The target is an Smr domain-containing protein from Oscillospiraceae.

Target sequence: MKAITRELNLELGRPTADEALRRLEAELEAARHMNTPLLKLIHGYGSSGKGGRIRTASRKYLLAQQEKGRIAAVVPGERFTIFDETTRRALQQYPHLRQDRDLERENMGVTFVFMRRF

Starting nanobody sequence: QVQLVESGGGSVQAGGSLRLSCAASGQTSGILLLGWFRQAPGKEREGVAALSFLRGKLYYADSVKGRFTVSLDNAKNTVYLQMNSLKPEDTALYYCAAFQRRLSGGPFRDLFDYWGQGTQVTVSA

Co-folded model of the target and the binder:
Amino acid sequence: MKAITRELNLELGRPTADEALRRLEAELEAARHMNTPLLKLIHGYGSSGKGGRIRTASRKYLLAQQEKGRIAAVVPGERFTIFDETTRRALQQYPHLRQDRDLERENMGVTFVFMRRF
Amino acid sequence: QVQLVESGGGSVQAGGSLRLSCAASGQTSGILLLGWFRQAPGKEREGVAALSFLRGKLYYADSVKGRFTVSLDNAKNTVYLQMNSLKPEDTALYYCAAFQRRLSGGPFRDLFDYWGQGTQVTVSA
């Protein structure tokens, strides 16, 4: 049907970091079950740019999931640039990402999660 | 619509320096990133360094950090790659490449919209 970025706003409802992480866990399991290939997480990074608790918890969790082989790649928004090799491979597999508003923007408030290998 | 011309390649001894130039002409206003890539014989092409025009950020491959510097001359629409402390493993054909997000269509076989023809850098031991 639709070659799709599933967007998940982990800040919706102003949750604690633990609440946001539990939501991410549930959404990642749903994505695995439904064979969703790509998620874009919106988690923010704090009002001063020092790094948000949701971002920190989410990225730590995602790295652990990647090491377990449950997700293929994680691209932080600040590394979502055509210079980055993982980003280039993702853009070849998912051409719609070339039009994503955050490409080349270093948006520290988002993280891309790729469920399938390139 | 955009033309990229590299120059400044050549042969040097290990420890030497070279400065590569990438002059951009044509419809350059939409370029988001201009970067340097290199390819040695029998190896995959790899990113070396780049300048983001959107954020002003400089990117460097780990293998060249501290040795290579990217700079811009806005008046000449030219990006430079200053290469110091050159090593034999830096020997490669160096390409300038440009990315314009709004240029899209057909299959993406090559993600960068424009490439120069390359300039050879050879570093002898």

All structures and binding effects here are model predictions, so experiments could show something different.

Should the binder's CDR3 take glutamine 100 to threonine and arginine 109 to aspartate, the target is predicted to be held more tightly. Gln100 has no stable partner, whereas Thr100 hydrogen bonds through its backbone to target Arg98. Asp109 gives up the arginine's faint touch on target Gln92. Less positive charge may suit this arginine-rich site, but the two edits cannot be told apart. Both carry forward.

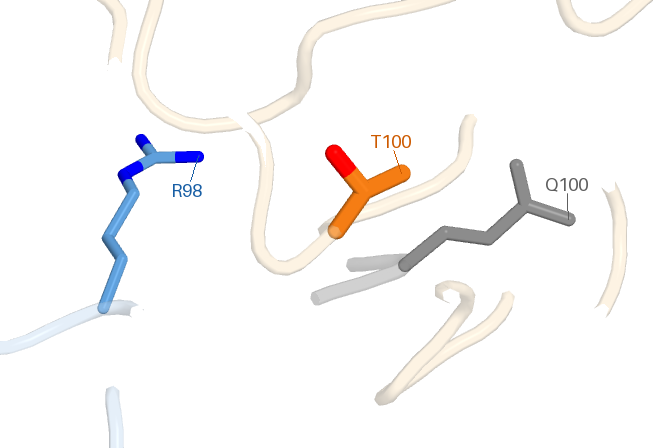
Glutamine 100 to threonine beside target Arg98, with the old side chain in gray, the new one in orange and the target in blue. Each close-up shows one of several predicted models, with close polar atoms joined by dashes; some don't hold up in repeat predictions, and the text doesn't count them.

Under leucine 103 to aspartate and aspartate 113 to leucine, both in CDR3, the binder's computed affinity moves downward from the best design so far. Binder Leu103 lies against target Pro95, His96 and Gln99, and Asp113 forms a salt bridge with target Arg98. Neither replacement finds a lasting contact, and the binder shifts on the target. The lost packing, the lost charge pair or both could be responsible, and the mutant is dropped.

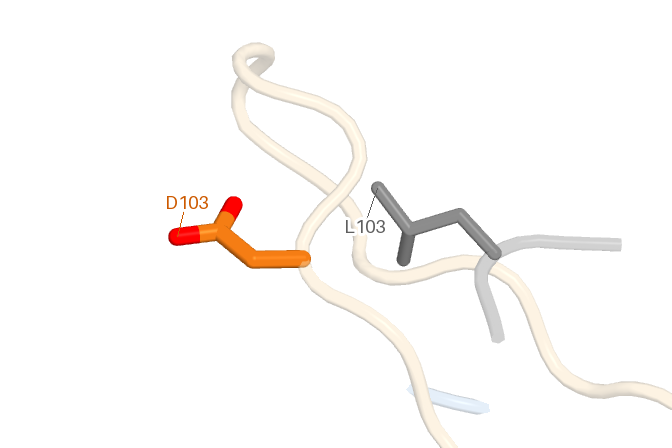
Leucine 103 to aspartate, with the old binder laid onto the new pose.

For serine 52 to glycine in CDR2, the predicted outcome is a gain of affinity. Ser52 only grazes target Glu104, and glycine makes no regular contact, while binder Leu111 picks up packing against target Gln92. Glycine may let the loop settle differently, but the local contacts do not explain the gain. The edit joins the best design so far.

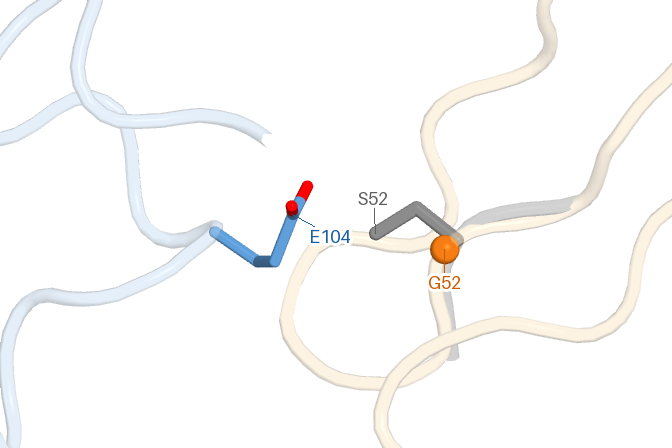
Serine 52 to glycine, shown with target Glu104.

Note on tyrosine 59 to methionine in CDR2 and aspartate 113 to leucine in CDR3: modelled binding goes down sharply. Methionine still meets target Phe83, though without an aromatic ring of its own. Position 113 trades its salt bridge with target Arg98 for packing against target Ile82, and the binder moves. Both mutants carrying Leu113 shift, which suggests that the salt bridge helps set the binder's orientation. Neither edit is kept.

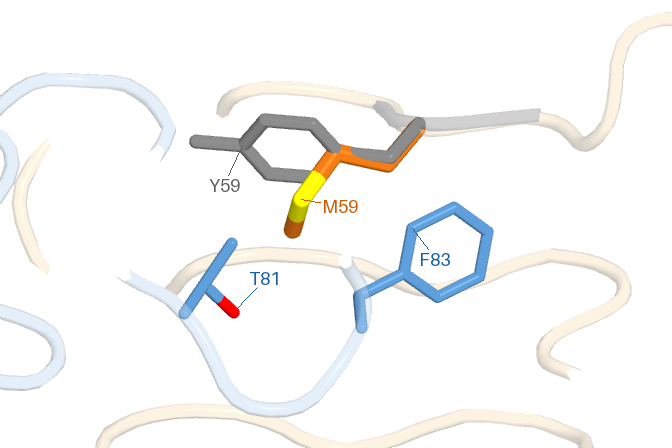
Tyrosine 59 to methionine near target Thr81 and Phe83, with the old binder overlaid on the new pose.

Should arginine 55 to lysine in CDR2 and phenylalanine 99 to leucine in CDR3 be adopted, the target is expected to be held far more weakly. Before the edits, Arg55 rests against target Arg105, and Phe99 reaches target Ile82, Leu91, Arg98, Leu103 and Glu104. The mutant cannot be placed reliably, so its contacts are unknown. Leucine may be too small to fill the space that the ring occupies. The pair is discarded.

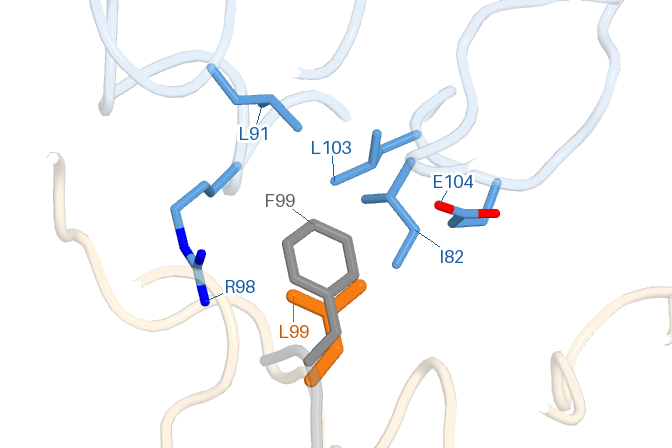
Phenylalanine 99 to leucine among target Ile82, Leu91, Arg98, Leu103 and Glu104.

Under arginine 101 to glutamate and phenylalanine 112 to tryptophan, both in CDR3, predicted affinity moves steeply downward. Binder Arg101 hydrogen bonds to the target backbone at Arg98 and Asp100, while Phe112 sits against target Ile82. No dependable binding mode emerges for the mutant. Glutamate cannot donate hydrogen bonds to backbone carbonyls, and tryptophan may crowd its neighbours, so either could explain the drop. Both are left out.

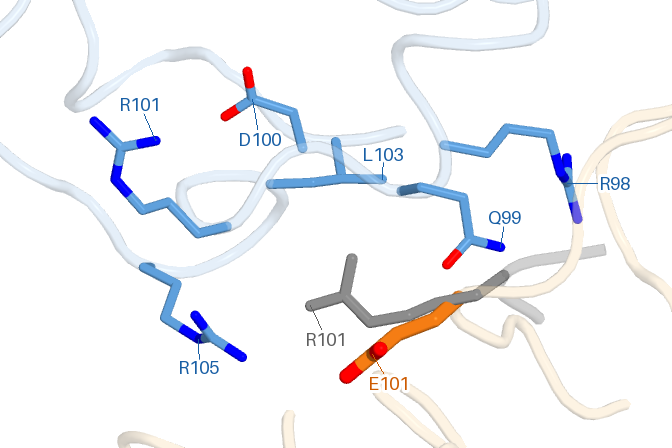
Arginine 101 to glutamate, with target Arg98, Gln99, Asp100, Arg101, Leu103 and Arg105.

For arginine 55 to lysine alone, the predicted outcome is essentially no change in affinity. Lysine, also long and positive, lies against target Arg105 as arginine does. This tolerance points to phenylalanine 99 to leucine as the likely cause of the large loss when those edits are paired. The best design so far retains Arg55.

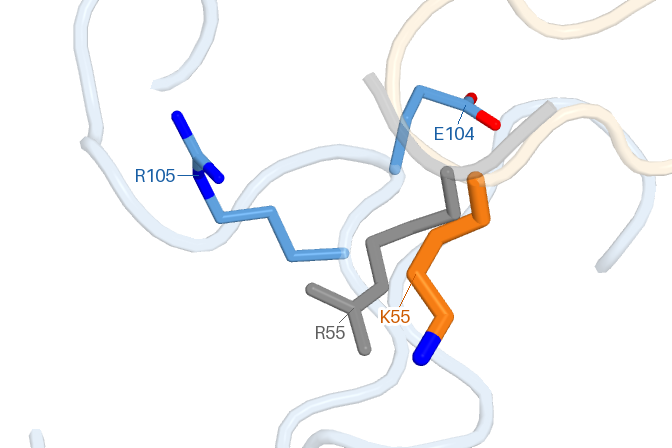
Arginine 55 to lysine next to target Glu104 and Arg105.

Note on leucine 54 to phenylalanine in CDR2 and leucine 103 to threonine in CDR3: computed binding goes down. Leu54 touches target Glu104 and Arg105, but phenylalanine keeps only Arg105, and binder Arg55 loses its own contact with that residue. Thr103 gives up the leucine's packing against target His96 and Gln99 and merely brushes Arg98. Poorer fit in either loop could account for the loss, and neither edit is retained.

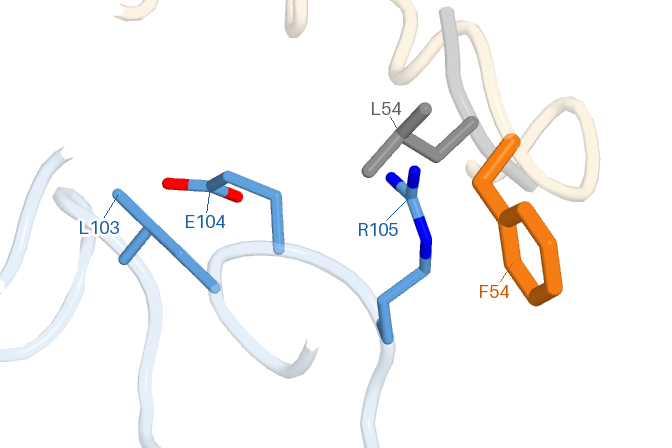
Leucine 54 to phenylalanine beside target Leu103, Glu104 and Arg105.

Should the binder take leucine 103 to tyrosine, the target is predicted to be held about equally tightly. The side chain's packing moves from target His96 and Gln99 to Pro95 and His96. Aromatic rings often sit well against proline, so the new contact may simply offset the old one. The best design so far keeps its leucine.

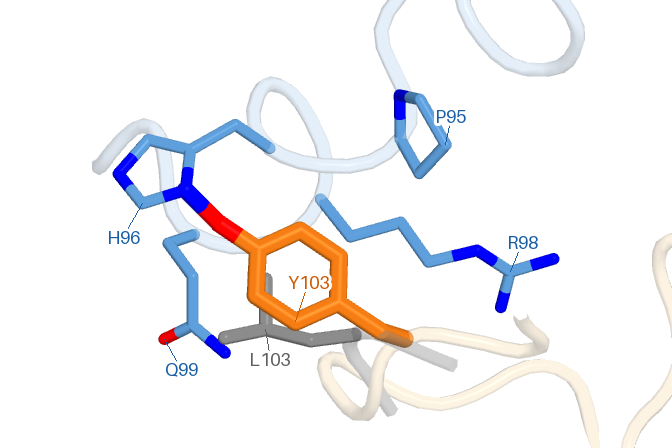
Leucine 103 to tyrosine, with target Pro95, His96, Arg98 and Gln99.

Under arginine 55 to threonine in CDR2 and phenylalanine 108 to glycine in CDR3, modelled affinity moves upward. Threonine preserves the contact with target Arg105, and position 108 has no consistent partner before or after. Unlike lysine, threonine removes a positive charge beside that target arginine, which may ease repulsion. The glycine could also matter by changing the loop's shape, so the credit is not assigned to either. Both edits carry forward.

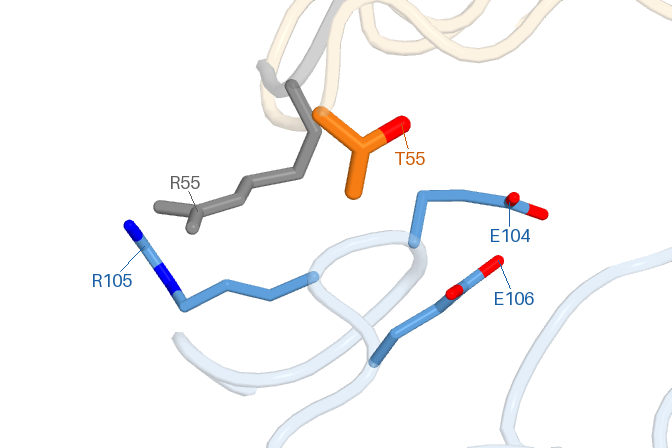
Arginine 55 to threonine near target Glu104, Arg105 and Glu106.

For leucine 54 to histidine in CDR2 with threonine 100 to histidine in CDR3, the predicted outcome is a large loss of affinity. His54 stays against target Arg105 and adds a hydrogen bond to it, and His100 keeps the backbone bond to target Arg98. Next door, however, binder Arg101 moves its hydrogen bond from the backbone of target Arg98 to that of Gln99. That disturbance may be costly, though the contacts hardly explain so large a drop. The mutant is set aside.

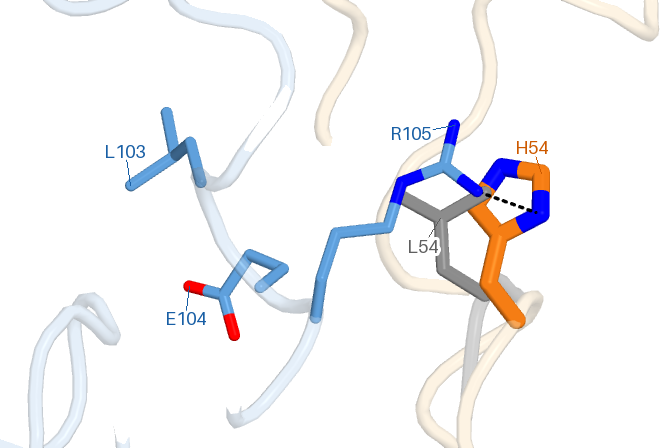
Leucine 54 to histidine, shown with target Leu103, Glu104 and Arg105.

Note on lysine 57 to tyrosine in CDR2 and arginine 101 to threonine in CDR3: predicted binding goes far down. Lys57 forms a salt bridge with target Glu106, and binder Arg101 hydrogen bonds along target Arg98, Gln99 and Asp100. The mutant's position on the target is uncertain. Tyrosine lacks the charge for the bridge, and threonine is probably too short to stand in for arginine. Neither edit is kept.

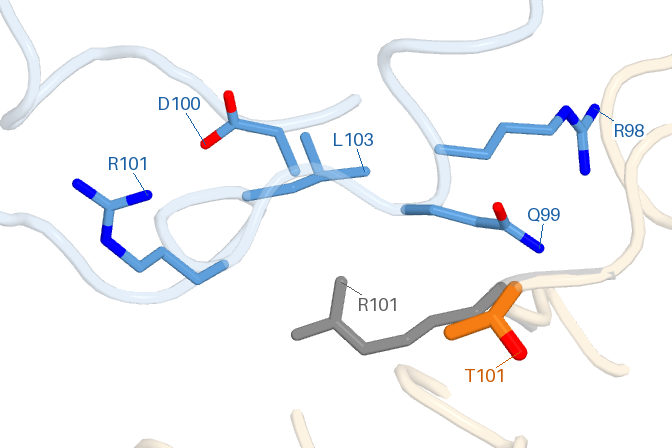
Arginine 101 to threonine, with target Arg98, Gln99, Asp100, Arg101 and Leu103.

Should CDR3 take phenylalanine 99 to methionine and arginine 101 to lysine, the target is expected to be held much more weakly. The edits preserve hydrophobicity and charge, yet no trustworthy complex results. The packing around target Ile82 and Leu103 may need a flat ring, or the bonds to the target backbone may need arginine's branched, donor-rich tip. The pair does not distinguish these explanations, and both original residues stay.

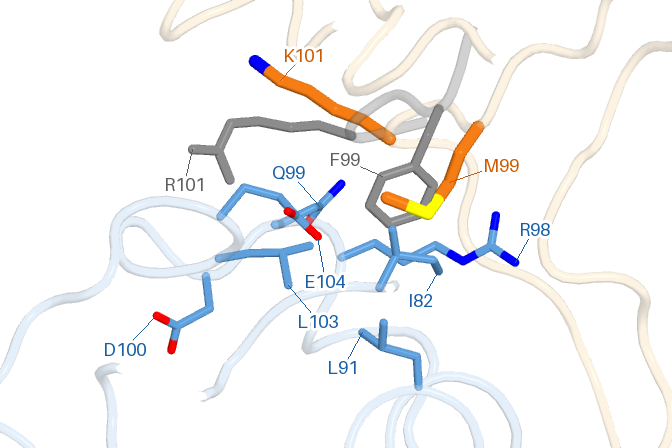
Phenylalanine 99 to methionine and arginine 101 to lysine among target Ile82, Leu91, Arg98, Gln99, Asp100, Leu103 and Glu104.

Under leucine 54 to isoleucine in CDR2, the binder's computed affinity hardly moves. Both side chains rest against target Arg105, so an aliphatic residue of the same size appears to do the same job. The best design so far is unchanged.

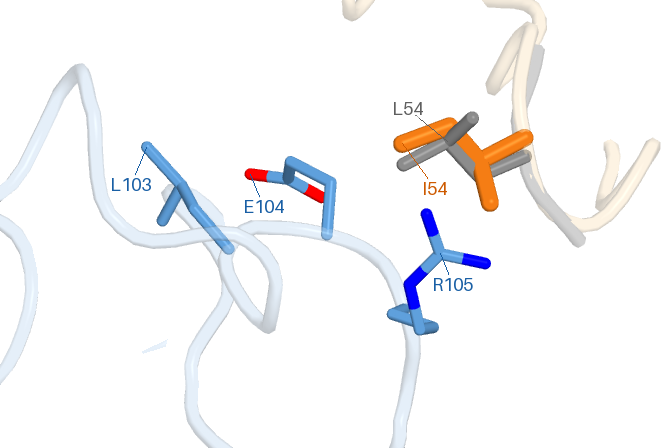
Leucine 54 to isoleucine next to target Leu103, Glu104 and Arg105.

For leucine 54 to arginine in CDR2 with aspartate 113 to threonine in CDR3, the predicted outcome is a loss of affinity. Arg54 gains a hydrogen bond to the backbone of target Leu103 and contact with Glu104, but it brings a positive charge close to target Arg105. Thr113 loses the salt bridge to target Arg98, and the binder again shifts. Repulsion or the missing bridge may outweigh the added contacts. The pair is dropped.

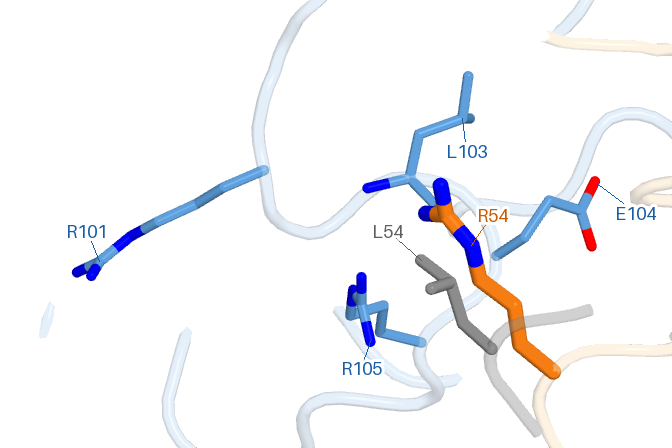
Leucine 54 to arginine near target Arg101, Leu103, Glu104 and Arg105, with the old binder laid onto the new pose.

Note on phenylalanine 53 to isoleucine in CDR2 and serine 104 to glycine in CDR3: modelled binding stays about where it is. Neither original residue engages the target consistently. Ile53 does not either, and Gly104 only skims target Pro95, which fits a peripheral role for both positions. The edits are not carried forward.

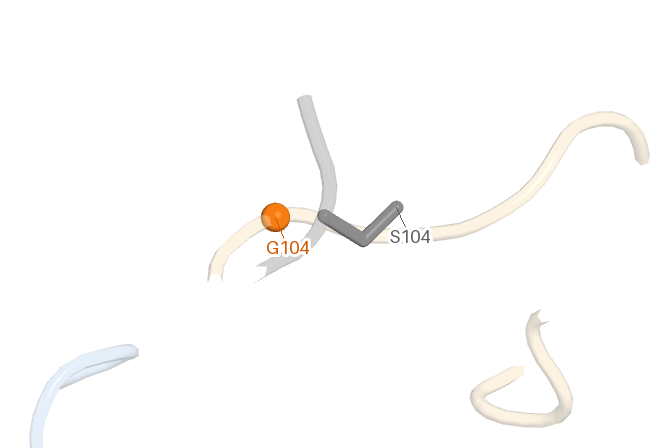
Serine 104 to glycine in the binder.

Should CDR1 take glycine 30 to aspartate and leucine 33 to valine, the target is predicted to be held more tightly. Position 30 has no stable contact in either form, and Val33 keeps the leucine's contacts with target Ile82, Phe83 and Glu104. Binder Ala50 now reaches target Phe83, and Phe99 regains target Leu91. The smaller valine may let the surfaces sit closer, or the aspartate may help through overall charge, but neither is tested alone. Both edits are kept.

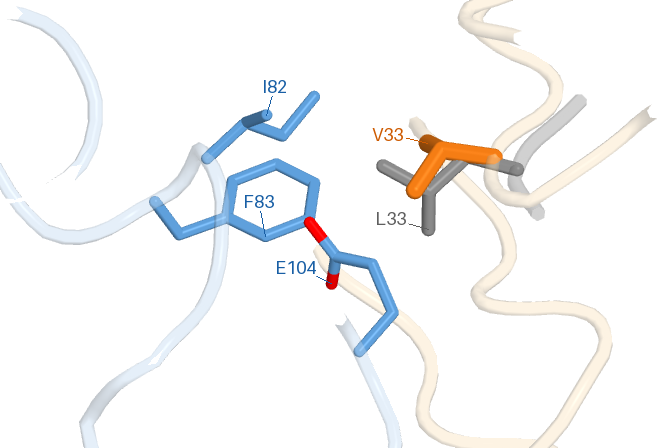
Leucine 33 to valine beside target Ile82, Phe83 and Glu104.

This mutant is the best design overall, with far better predicted binding than the starting nanobody. It differs from the start by Asp30, Val33, Gly52, Thr55, Thr100, Gly108 and Asp109.

Final sequence: QVQLVESGGGSVQAGGSLRLSCAASGQTSDILVLGWFRQAPGKEREGVAALGFLTGKLYYADSVKGRFTVSLDNAKNTVYLQMNSLKPEDTALYYCAAFTRRLSGGPGDDLFDYWGQGTQVTVSA

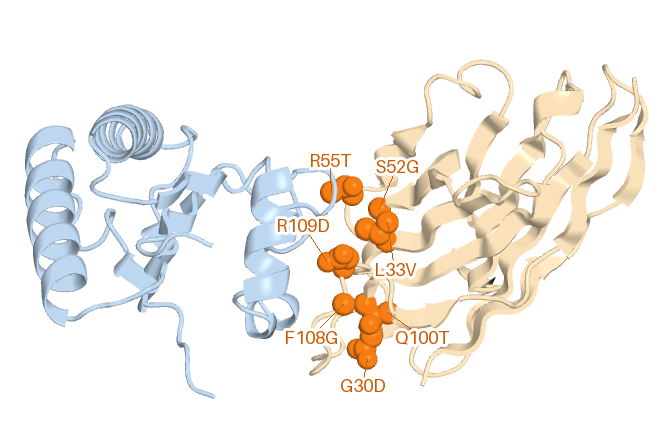
The whole final complex, with the target in pale blue, the binder in pale orange and the side chains that differ from the start as orange spheres.

Against this target, the predictions favor a binder anchored by CDR3. They favor a phenylalanine at 99, set among target Ile82, Leu91 and Leu103, and an arginine at 101, bonded to the target backbone at Arg98 and Asp100. Target Arg98 also takes a backbone bond from binder Thr100 and a salt bridge from Asp113, and every mutant lacking that aspartate shifts and loses predicted affinity. These preferences are inferred from paired edits, with the clearest case for Phe99.

Around that core, binder Val33, Ala50, Tyr59 and Phe112 cover the hydrophobic patch of target Ile82 and Phe83, and Leu111 lies along target Arg88, Leu91 and Gln92. Binder position 103 accepts leucine or tyrosine near target Pro95. In CDR2, the favored arrangement is glycine at 52, leucine or isoleucine at 54, a neutral threonine at 55 beside target Arg105, and lysine at 57 paired with target Glu106. The predictions argue against even conservative edits at binder positions 99 and 101, removing the acid at 113, short polar residues at 103, and aromatic or positive side chains at 54.